# A nanobody against Spore-associated protein A

Our target is Spore-associated protein A, from Actinomycetes.

Target sequence: MRTITKTFFAAGVLACGLASALPAQATTAAVDPAGVCGSGFRVIDSHPFKSGSTALGTIYLSYNSSTGKNCVVTVNKTPYTRWMRATLSVQGGATKTDAGEFKSYAGPVILSATNTCVKWGGAWDESPYVWTSGWSHCG

Starting nanobody, numbered sequentially along the chain: QVQLQESGGGLVQAGGSLRLSCKASGIDFDDYYMTWYRQAPGKERELVALISVNGRTDTVDSVKGRFTISRDNVQNTVYLEMNNLKPEDTAVYYCNARHVLTRANYWGQGTQVTVSS

Folding the sequences together gives this model.
């Protein structure tokens, strides 16, 4: 009787070893500044901080038309923890500020401003990357 | 006069728990974000956990899931709940307060945490 030759085990499972060493799954997930503010917010203005062509950070102003709320988020565009600030003021009303050494963003800072102007701004690190708007978005 | 006073440090067995407190006086506590740092012998001081003025927290990966920062703005106190402590957590722990607008910066004197194996 003929002996049946067994097929050799494919040692070609070598590809599986690289999958286990996968670095953090592209942890460059972009911050959604309106999403940070909550449901129903849309970005309505922004102020970028750049060094030459390099993006450093961006201040975003978002608005929820259903609630009349304004929201400020300052997003870090670099991979490094950085001191940042987000500030929102309502004309004739409150001011809110958030700041700290954040990897991703400062904020959200949220105030109701129906039919009222806002002043918004923030910082990425220090001068010259500090900015504040005039009174705007009054409706 | 500004003062930050840490308490709650001590000697604990590995796997144990401690709660650090930092009482602030002489500042408008609501305008300050609070940070815990630690410094092991011969090492640089390192950030452990931060809590913003709006209560958002961040912790370093080495203590994530084990340490929790919180604040009580009525008692002007920040806390660090430390669970499942390891010998590598042995350090002097420092409280830090920093003003969100002026960046005024204050440090406590530190409290020793020693984790025995």
């Amino acid at each position: 009787m003929r002996t049946i030759t067994k097929t050799f085990f494919a040692a070609g499972v070598l590809a599986c070893g690289l999958a286990s060493a996968l670095p953090a799954q592209a942890t460059t997930a972009a911050v959604d500044p309106a999403g940070v503010c909550g449901s129903g917010f849309r970005v309505i203005d922004s102020h970028p901080f750049k060094s030459g062509s390099t993006a450093l950070g961006t201040i975003y102003l978002s608005y929820n038309s259903s609630t009349g709320k304004n929201c400020v988020v300052t997003v870090n565009k670099t991979p490094y923890t950085r001191w940042m600030r987000a500030t929102l003021s309502v004309q004739g009303g409150a001011t809110k500020t958030d700041a700290g050494e954040f990897k991703s963003y400062a904020g959200p800072v949220i105030l109701s401003a129906t039919n009222t102007c806002v002043k918004w701004g923030g910082a990425w690190d220090e001068s010259p990357y500090v900015w504040t708007s005039g009174w705007s978005h009054c409706g | 006069q500004v003062q930050l006073q840490e308490s709650g440090g001590g000697l604990v067995q590995a796997g144990g728990s401690l709660r650090l407190s930092c009482k602030a006086s002489g500042i408008d506590f609501d305008d300050y974000y609070m940070t815990w740092y630690r410094q092991a012998p011969g090492k640089e001081r390192e950030l452990v956990a931060l809590i913003s003025v709006n209560g958002r927290t961040d912790t370093v990966d080495s203590v994530k899931g084990r340490f929790t920062i919180s604040r009580d703005n009525v008692q002007n106190t920040v806390y660090l709940e430390m669970n499942n402590l390891k010998p590598e957590d042995t350090a002097v722990y420092y409280c830090n307060a920093r003003h969100v607008l002026t960046r005024a910066n204050y440090w406590g004197q530190g409290t020793q945490v020693t984790v025995s194996s």

Every structure here is modelled, and every effect on binding is a computed judgment of that model, not a measurement.

## CDR2 and CDR1 along the target's strand

We begin with V53T, in the binder's CDR2, where the valine rests against target D98. Predicted affinity falls sharply. The model cannot place this variant reliably, so we have no new contacts to explain why such a modest change costs so much.

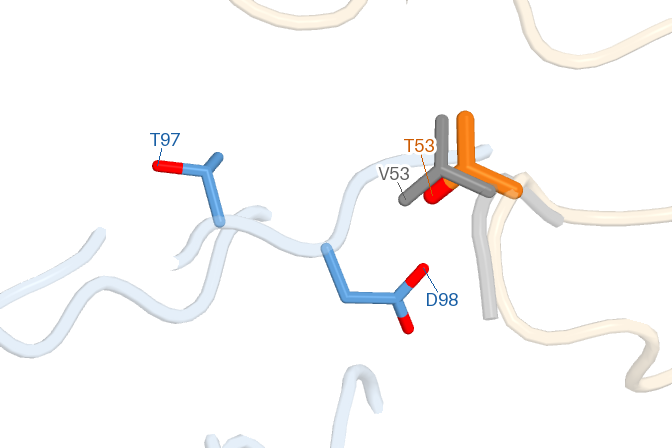
V53T near target T97 and D98, with the old side chain gray, the new one orange and target residues blue. Here and below, any dashes link polar atoms that lie close in one sampled model; the text follows the consensus of the predictions, so the two can differ.

Over in CDR1, we have Y33H. The tyrosine hydrogen-bonds to target W83 and lies against W83, A99 and G100. The change is predicted to impair binding severely, and the binder's position becomes uncertain. Histidine's smaller, more polar ring probably covers that patch poorly.

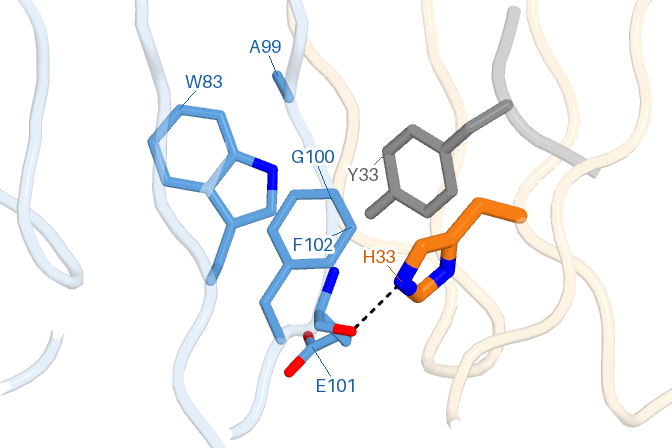
Y33H with target W83 and A99 through F102.

Back in CDR2, S52H replaces a serine that touches target F102. This is predicted to be very harmful. No dependable complex emerges, perhaps because a ring needs more room than the serine's site offers.

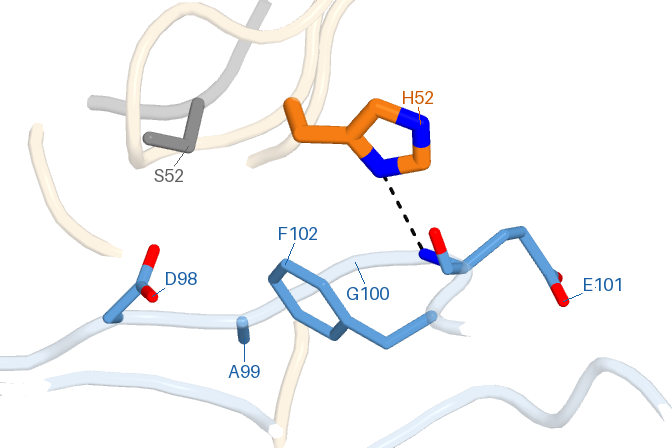
S52H with target D98 through F102.

S52I puts a branched, nonpolar side chain in place of that same serine beside target F102. Again, predicted affinity plunges and the docking is uncertain. A hydrophobic partner might seem natural for phenylalanine, but size appears to matter more.

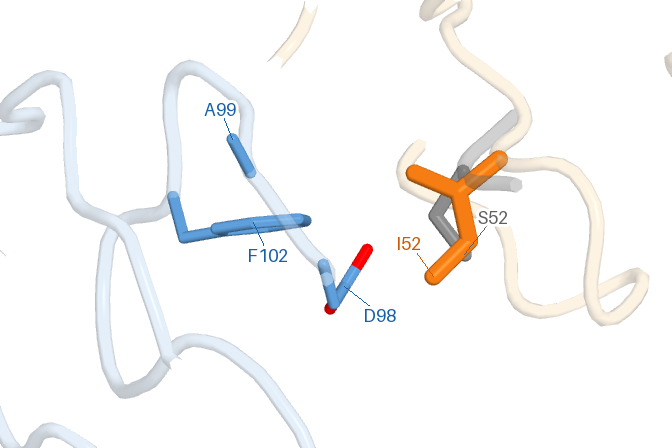
S52I laid onto the earlier design's pose, with target D98, A99 and F102.

V53I adds a carbon to the binder valine that meets target D98. Binding is predicted to suffer badly, with no trustworthy arrangement to inspect. Crowding is possible, though it would not explain the result with valine-sized threonine.

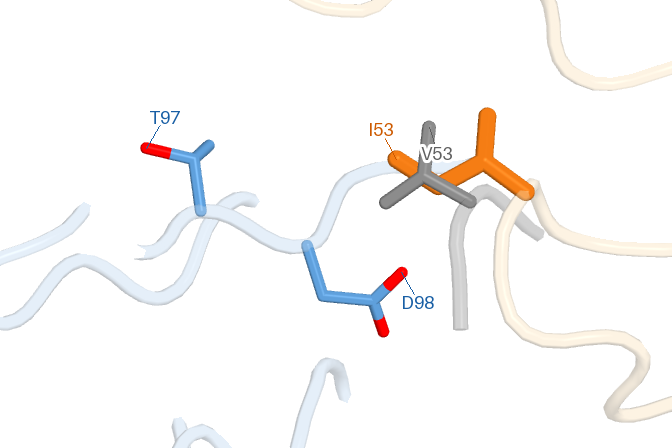
V53I with target T97 and D98.

Now three changes together: V53T, N54L and, in CDR3, L101N. In the starting binder, V53 touches target D98, N54 hydrogen-bonds to the backbone of target P108, and L101 leans on target T97. Predicted affinity is about unchanged, so we keep the starting sequence.

Binder T53 now hydrogen-bonds to the target's T97 backbone, while L54 lies against target D98 and S52 gains a hydrogen bond to it. Binder N101 only grazes target R85 and T97. The threonine that was so costly alone is tolerated here, which suggests that its effect depends on the residues around it.

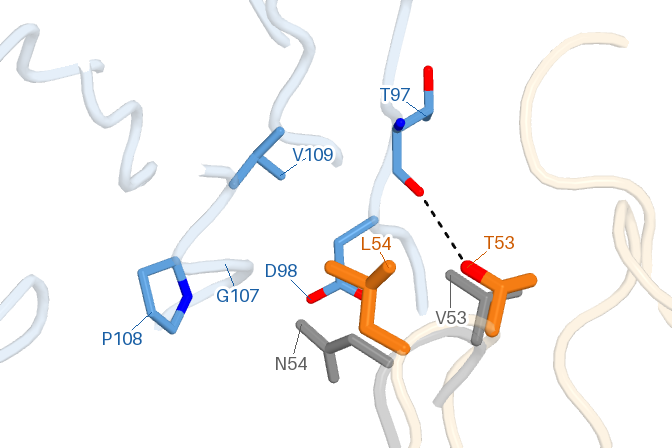
N54L and V53T with target T97, D98 and G107 through V109.

Y33L removes the binder's aromatic ring from target W83, A99 and G100, along with its hydrogen bond to W83. The predicted loss in affinity is large, and the model finds no convincing placement. Hydrophobicity alone seems insufficient where a broad, flat side chain used to lie.

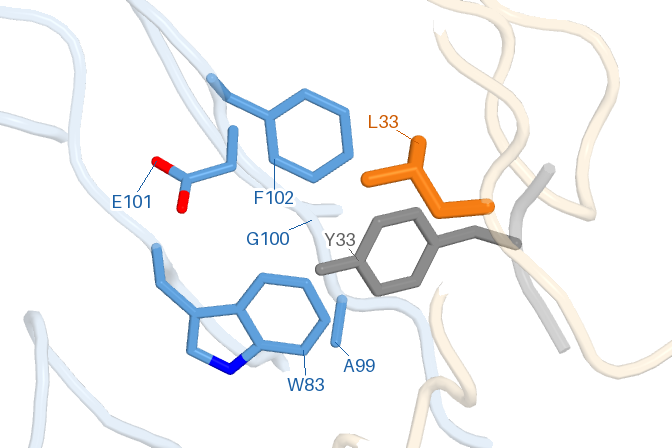
Y33L with target W83 and A99 through F102.

The next variant combines V53T, N54L and V100S. The first two residues contact target D98 and the P108 backbone respectively, while V100, in CDR3, rests on target T97 and A99. Predicted affinity rises, and this becomes the working design.

Binder T53 hydrogen-bonds to the target backbone at T97 and A99, and its own backbone pairs with A99. L54 lies along target K96, T97 and D98, bonding to D98 through its backbone, and S52 also hydrogen-bonds to D98. In CDR3, S100 makes only glancing contact, and L101 trades target T97 for R85. There are losses too: binder R98 gives up its salt bridge to target E101, and binder L50 leaves target F102.

The likely gain is a closer fit of CDR2 to the target strand, whose backbone offers partners for a threonine hydroxyl. We cannot credit any one change, though.

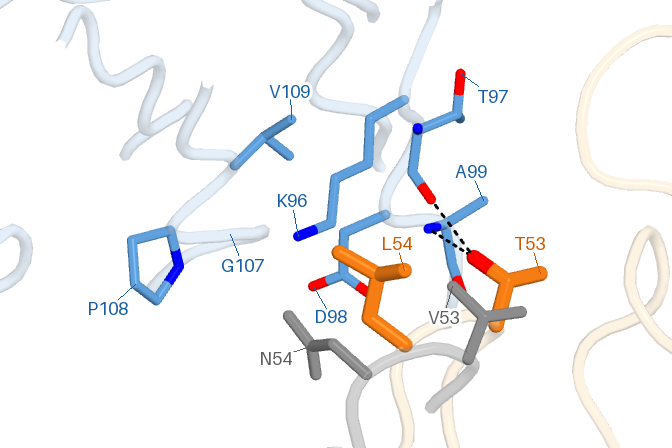
N54L and V53T with target K96 through A99 and G107 through V109.

## CDR2 around target F102

R56M changes a binder arginine that lies against target F102 and Y105 and hydrogen-bonds to the backbone of Y105 and G107. It is predicted to impair binding greatly, leaving no reliable pose. Methionine is long and flexible too, but it cannot donate hydrogen bonds, so the arginine's tip probably anchors this target loop.

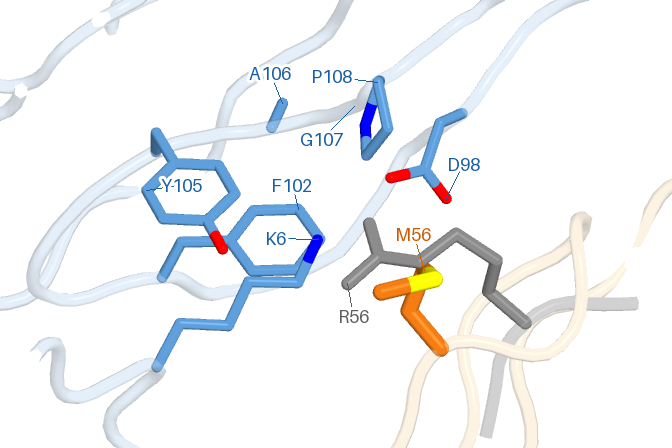
R56M with target residues including F102 and Y105 through P108.

Here we make S52L, L54N and S100M at once. Binder S52 bonds to target D98 and touches F102, L54 runs along target K96 to D98, and S100 brushes target W83, R85, T97 and A99. Down goes predicted affinity, a long way, and the complex is poorly defined. The larger residue at 52 is a suspect, but restoring N54 beside T53 or enlarging position 100 could also contribute.

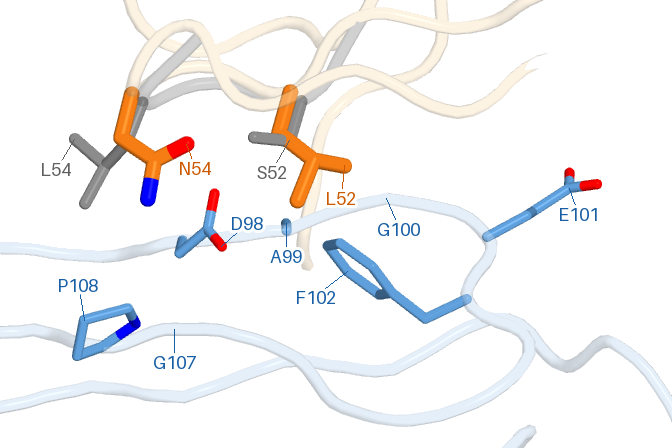
L54N and S52L laid onto the earlier design's pose, with target D98 through F102, G107 and P108.

S52F alone replaces the serine between target D98 and F102 with an aromatic ring. The prediction is a steep drop in affinity, without a credible docking. Any stacking with target F102 is probably outweighed by crowding and the loss of the hydroxyl that bonds to D98.

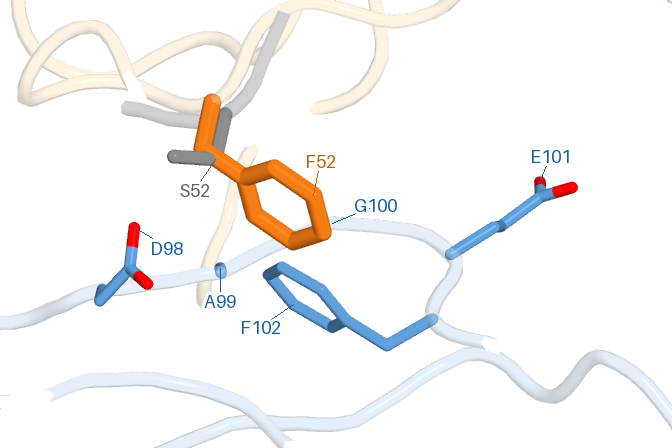
S52F laid onto the earlier design's pose, with target D98 through F102.

## CDR3 beside target R85

With L101Y, we change a binder leucine that now sits against target R85. This is predicted to improve binding, and we carry it forward. The tyrosine keeps the R85 contact, reaches target T97, and hydrogen-bonds to both T87 and T97, although binder R103 loses a bond to the target's D125 backbone. Tyrosine plausibly suits this surface because its ring can lie against arginine while its hydroxyl reaches the threonines.

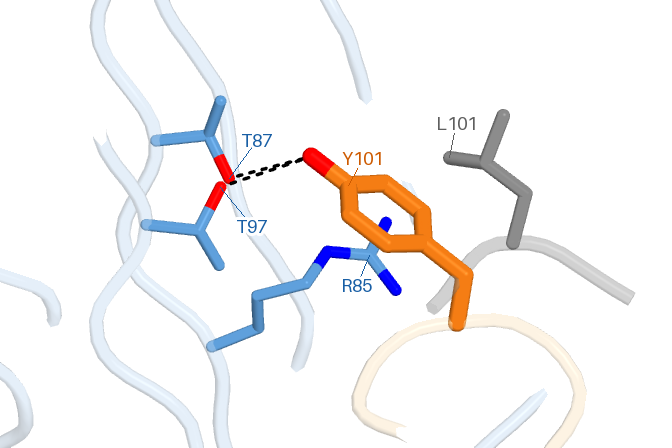
L101Y with target R85, T87 and T97.

## The binder's contacts with target E101

L50R comes at the start of CDR2, where the leucine touches target E101. Predicted affinity rises, so R50 joins the working design. The arginine keeps that contact and adds a salt bridge to E101 and a hydrogen bond to its backbone. Binder T53 also settles against target A99. Charge pairing is the likely benefit, since this glutamate had earlier lost its salt bridge with binder R98.

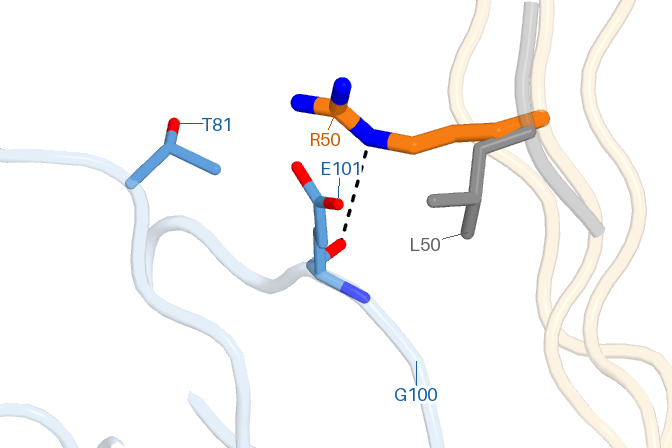
L50R with target T81, G100 and E101.

Y33R brings another arginine to this area. By now the binder's tyrosine covers target W83, A99, G100 and E101, and hydrogen-bonds to E101. The change is predicted to be severely harmful. The binder shifts, and R33 forms a salt bridge with target E126 instead. Binder R50 loses its bonds to target E101, and T53 its close fit against target A99. One new charge pair apparently cannot replace the ring and the arrangement it supports.

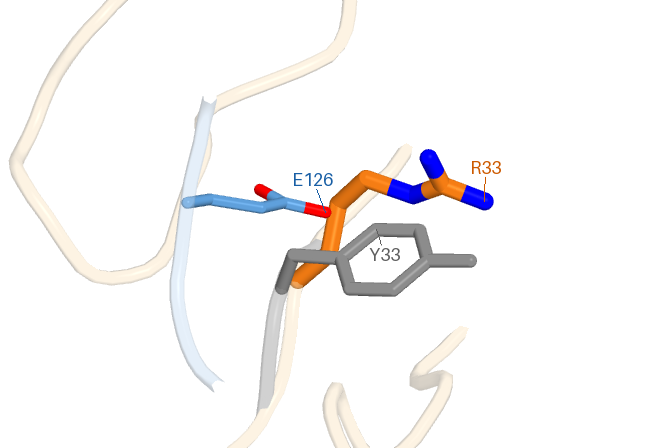
Y33R near target E126, with the old binder laid onto the new pose.

Next we combine Y33F, L54A and Y101H. Binder Y33 covers the patch just described, L54 lines target K96 to D98, and Y101 touches target R85 and bonds to T97. Predicted affinity falls, though less drastically, and we leave these changes behind.

F33 keeps the ring contacts but lacks the hydrogen bond to target E101. A54 retains its hold on target D98 but no longer reaches K96 or T97. H101 touches and hydrogen-bonds to target R85, without the bond to T97. Each smaller residue gives something up, and we cannot say which loss matters most.

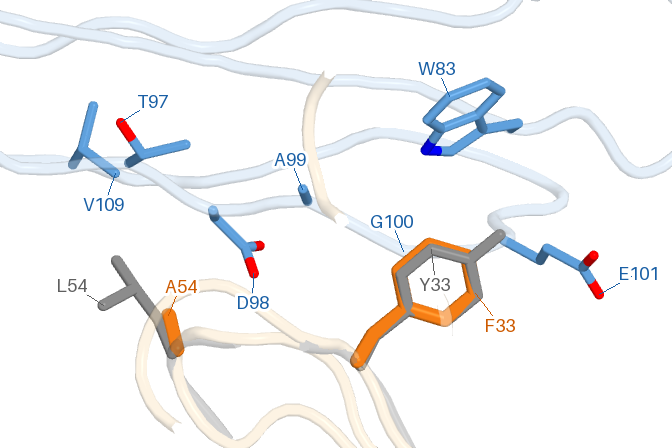
Y33F and L54A with target W83, T97 through E101, and V109.

Y33W enlarges the ring that covers target W83, A99 and G100 and bonds to E101. It is predicted to be harmless, but no better, so tyrosine stays. Tryptophan still covers W83, A99 and G100 while losing E101. That suggests a large aromatic surface matters more here than that particular hydrogen bond.

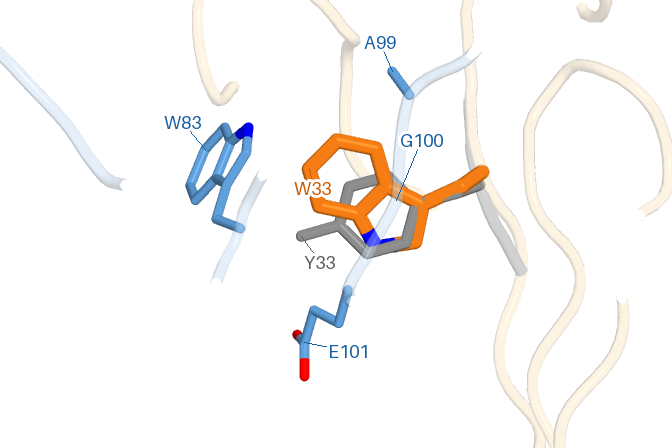
Y33W with target W83 and A99 through E101.

## Serines in CDR3 and CDR2

S100K changes a binder serine whose backbone now hydrogen-bonds to target R85. Predicted affinity holds roughly steady, and we keep the serine. The lysine rests on target T97 in place of that bond, and binder R103 gains a salt bridge to target D125. The exchanges may simply balance, and this position evidently has room for a long side chain.

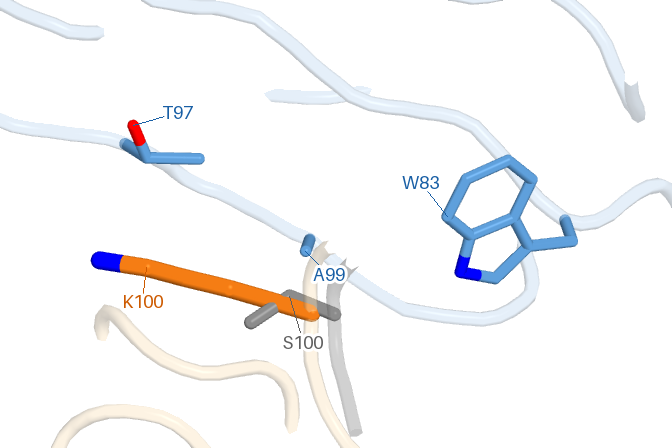
S100K with target W83, T97 and A99.

We return to S52H, this time in the working design, where the serine bonds to target D98 and touches F102. Predicted affinity falls a long way. The histidine lies against target G100 and F102, but the bond to D98 is gone, and its neighbors suffer too. Binder R50 loses its bond to the target's E101 backbone, T53 its close fit against target A99, and L54 its backbone bond to target D98. The ring seems to wedge CDR2 away from the strand, consistent with every larger residue tried here.

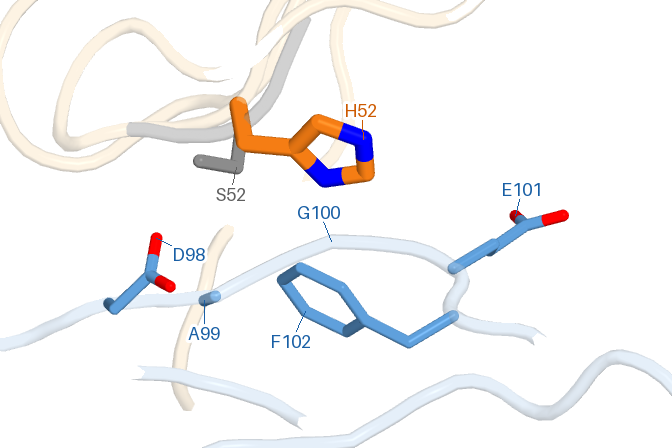
S52H with target D98 through F102.

## The whole interface

The best design carries L50R, V53T, N54L, V100S and L101Y. Its complex is confidently modelled, and its predicted affinity is far above that of the starting nanobody.

Final sequence: QVQLQESGGGLVQAGGSLRLSCKASGIDFDDYYMTWYRQAPGKERELVARISTLGRTDTVDSVKGRFTISRDNVQNTVYLEMNNLKPEDTAVYYCNARHSYTRANYWGQGTQVTVSS

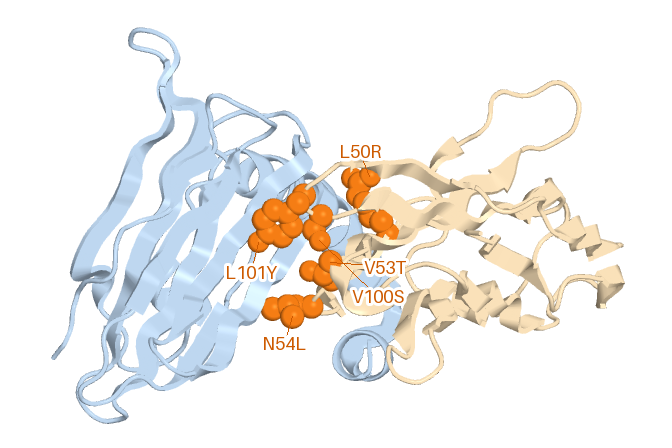
The final complex, with the target pale blue, the binder pale orange and the changed side chains as orange spheres.

So what does this target want? The predictions favor a binder that fits closely along the target strand from K96 to F102. At binder position 33, that means a large aromatic, tyrosine or tryptophan, over target W83, A99 and G100. At 52, it means a small serine bonding to target D98. Threonine at 53 and leucine at 54 follow the strand, but they were favored only as part of a combination with S100.

Around that core, the predictions favor arginine at binder position 50 for target E101, arginine at 56 for the target backbone at Y105 and G107, and tyrosine at 101 for target R85 and T97. Binder position 100 is more forgiving, accepting serine or lysine.

They argue against bulk at 52, against histidine, leucine or arginine at 33, and against giving up the hydrogen-bonding tip of R56. They also warn against changing position 53 in isolation, since the same threonine that is predicted to be very harmful alone belongs to the best design.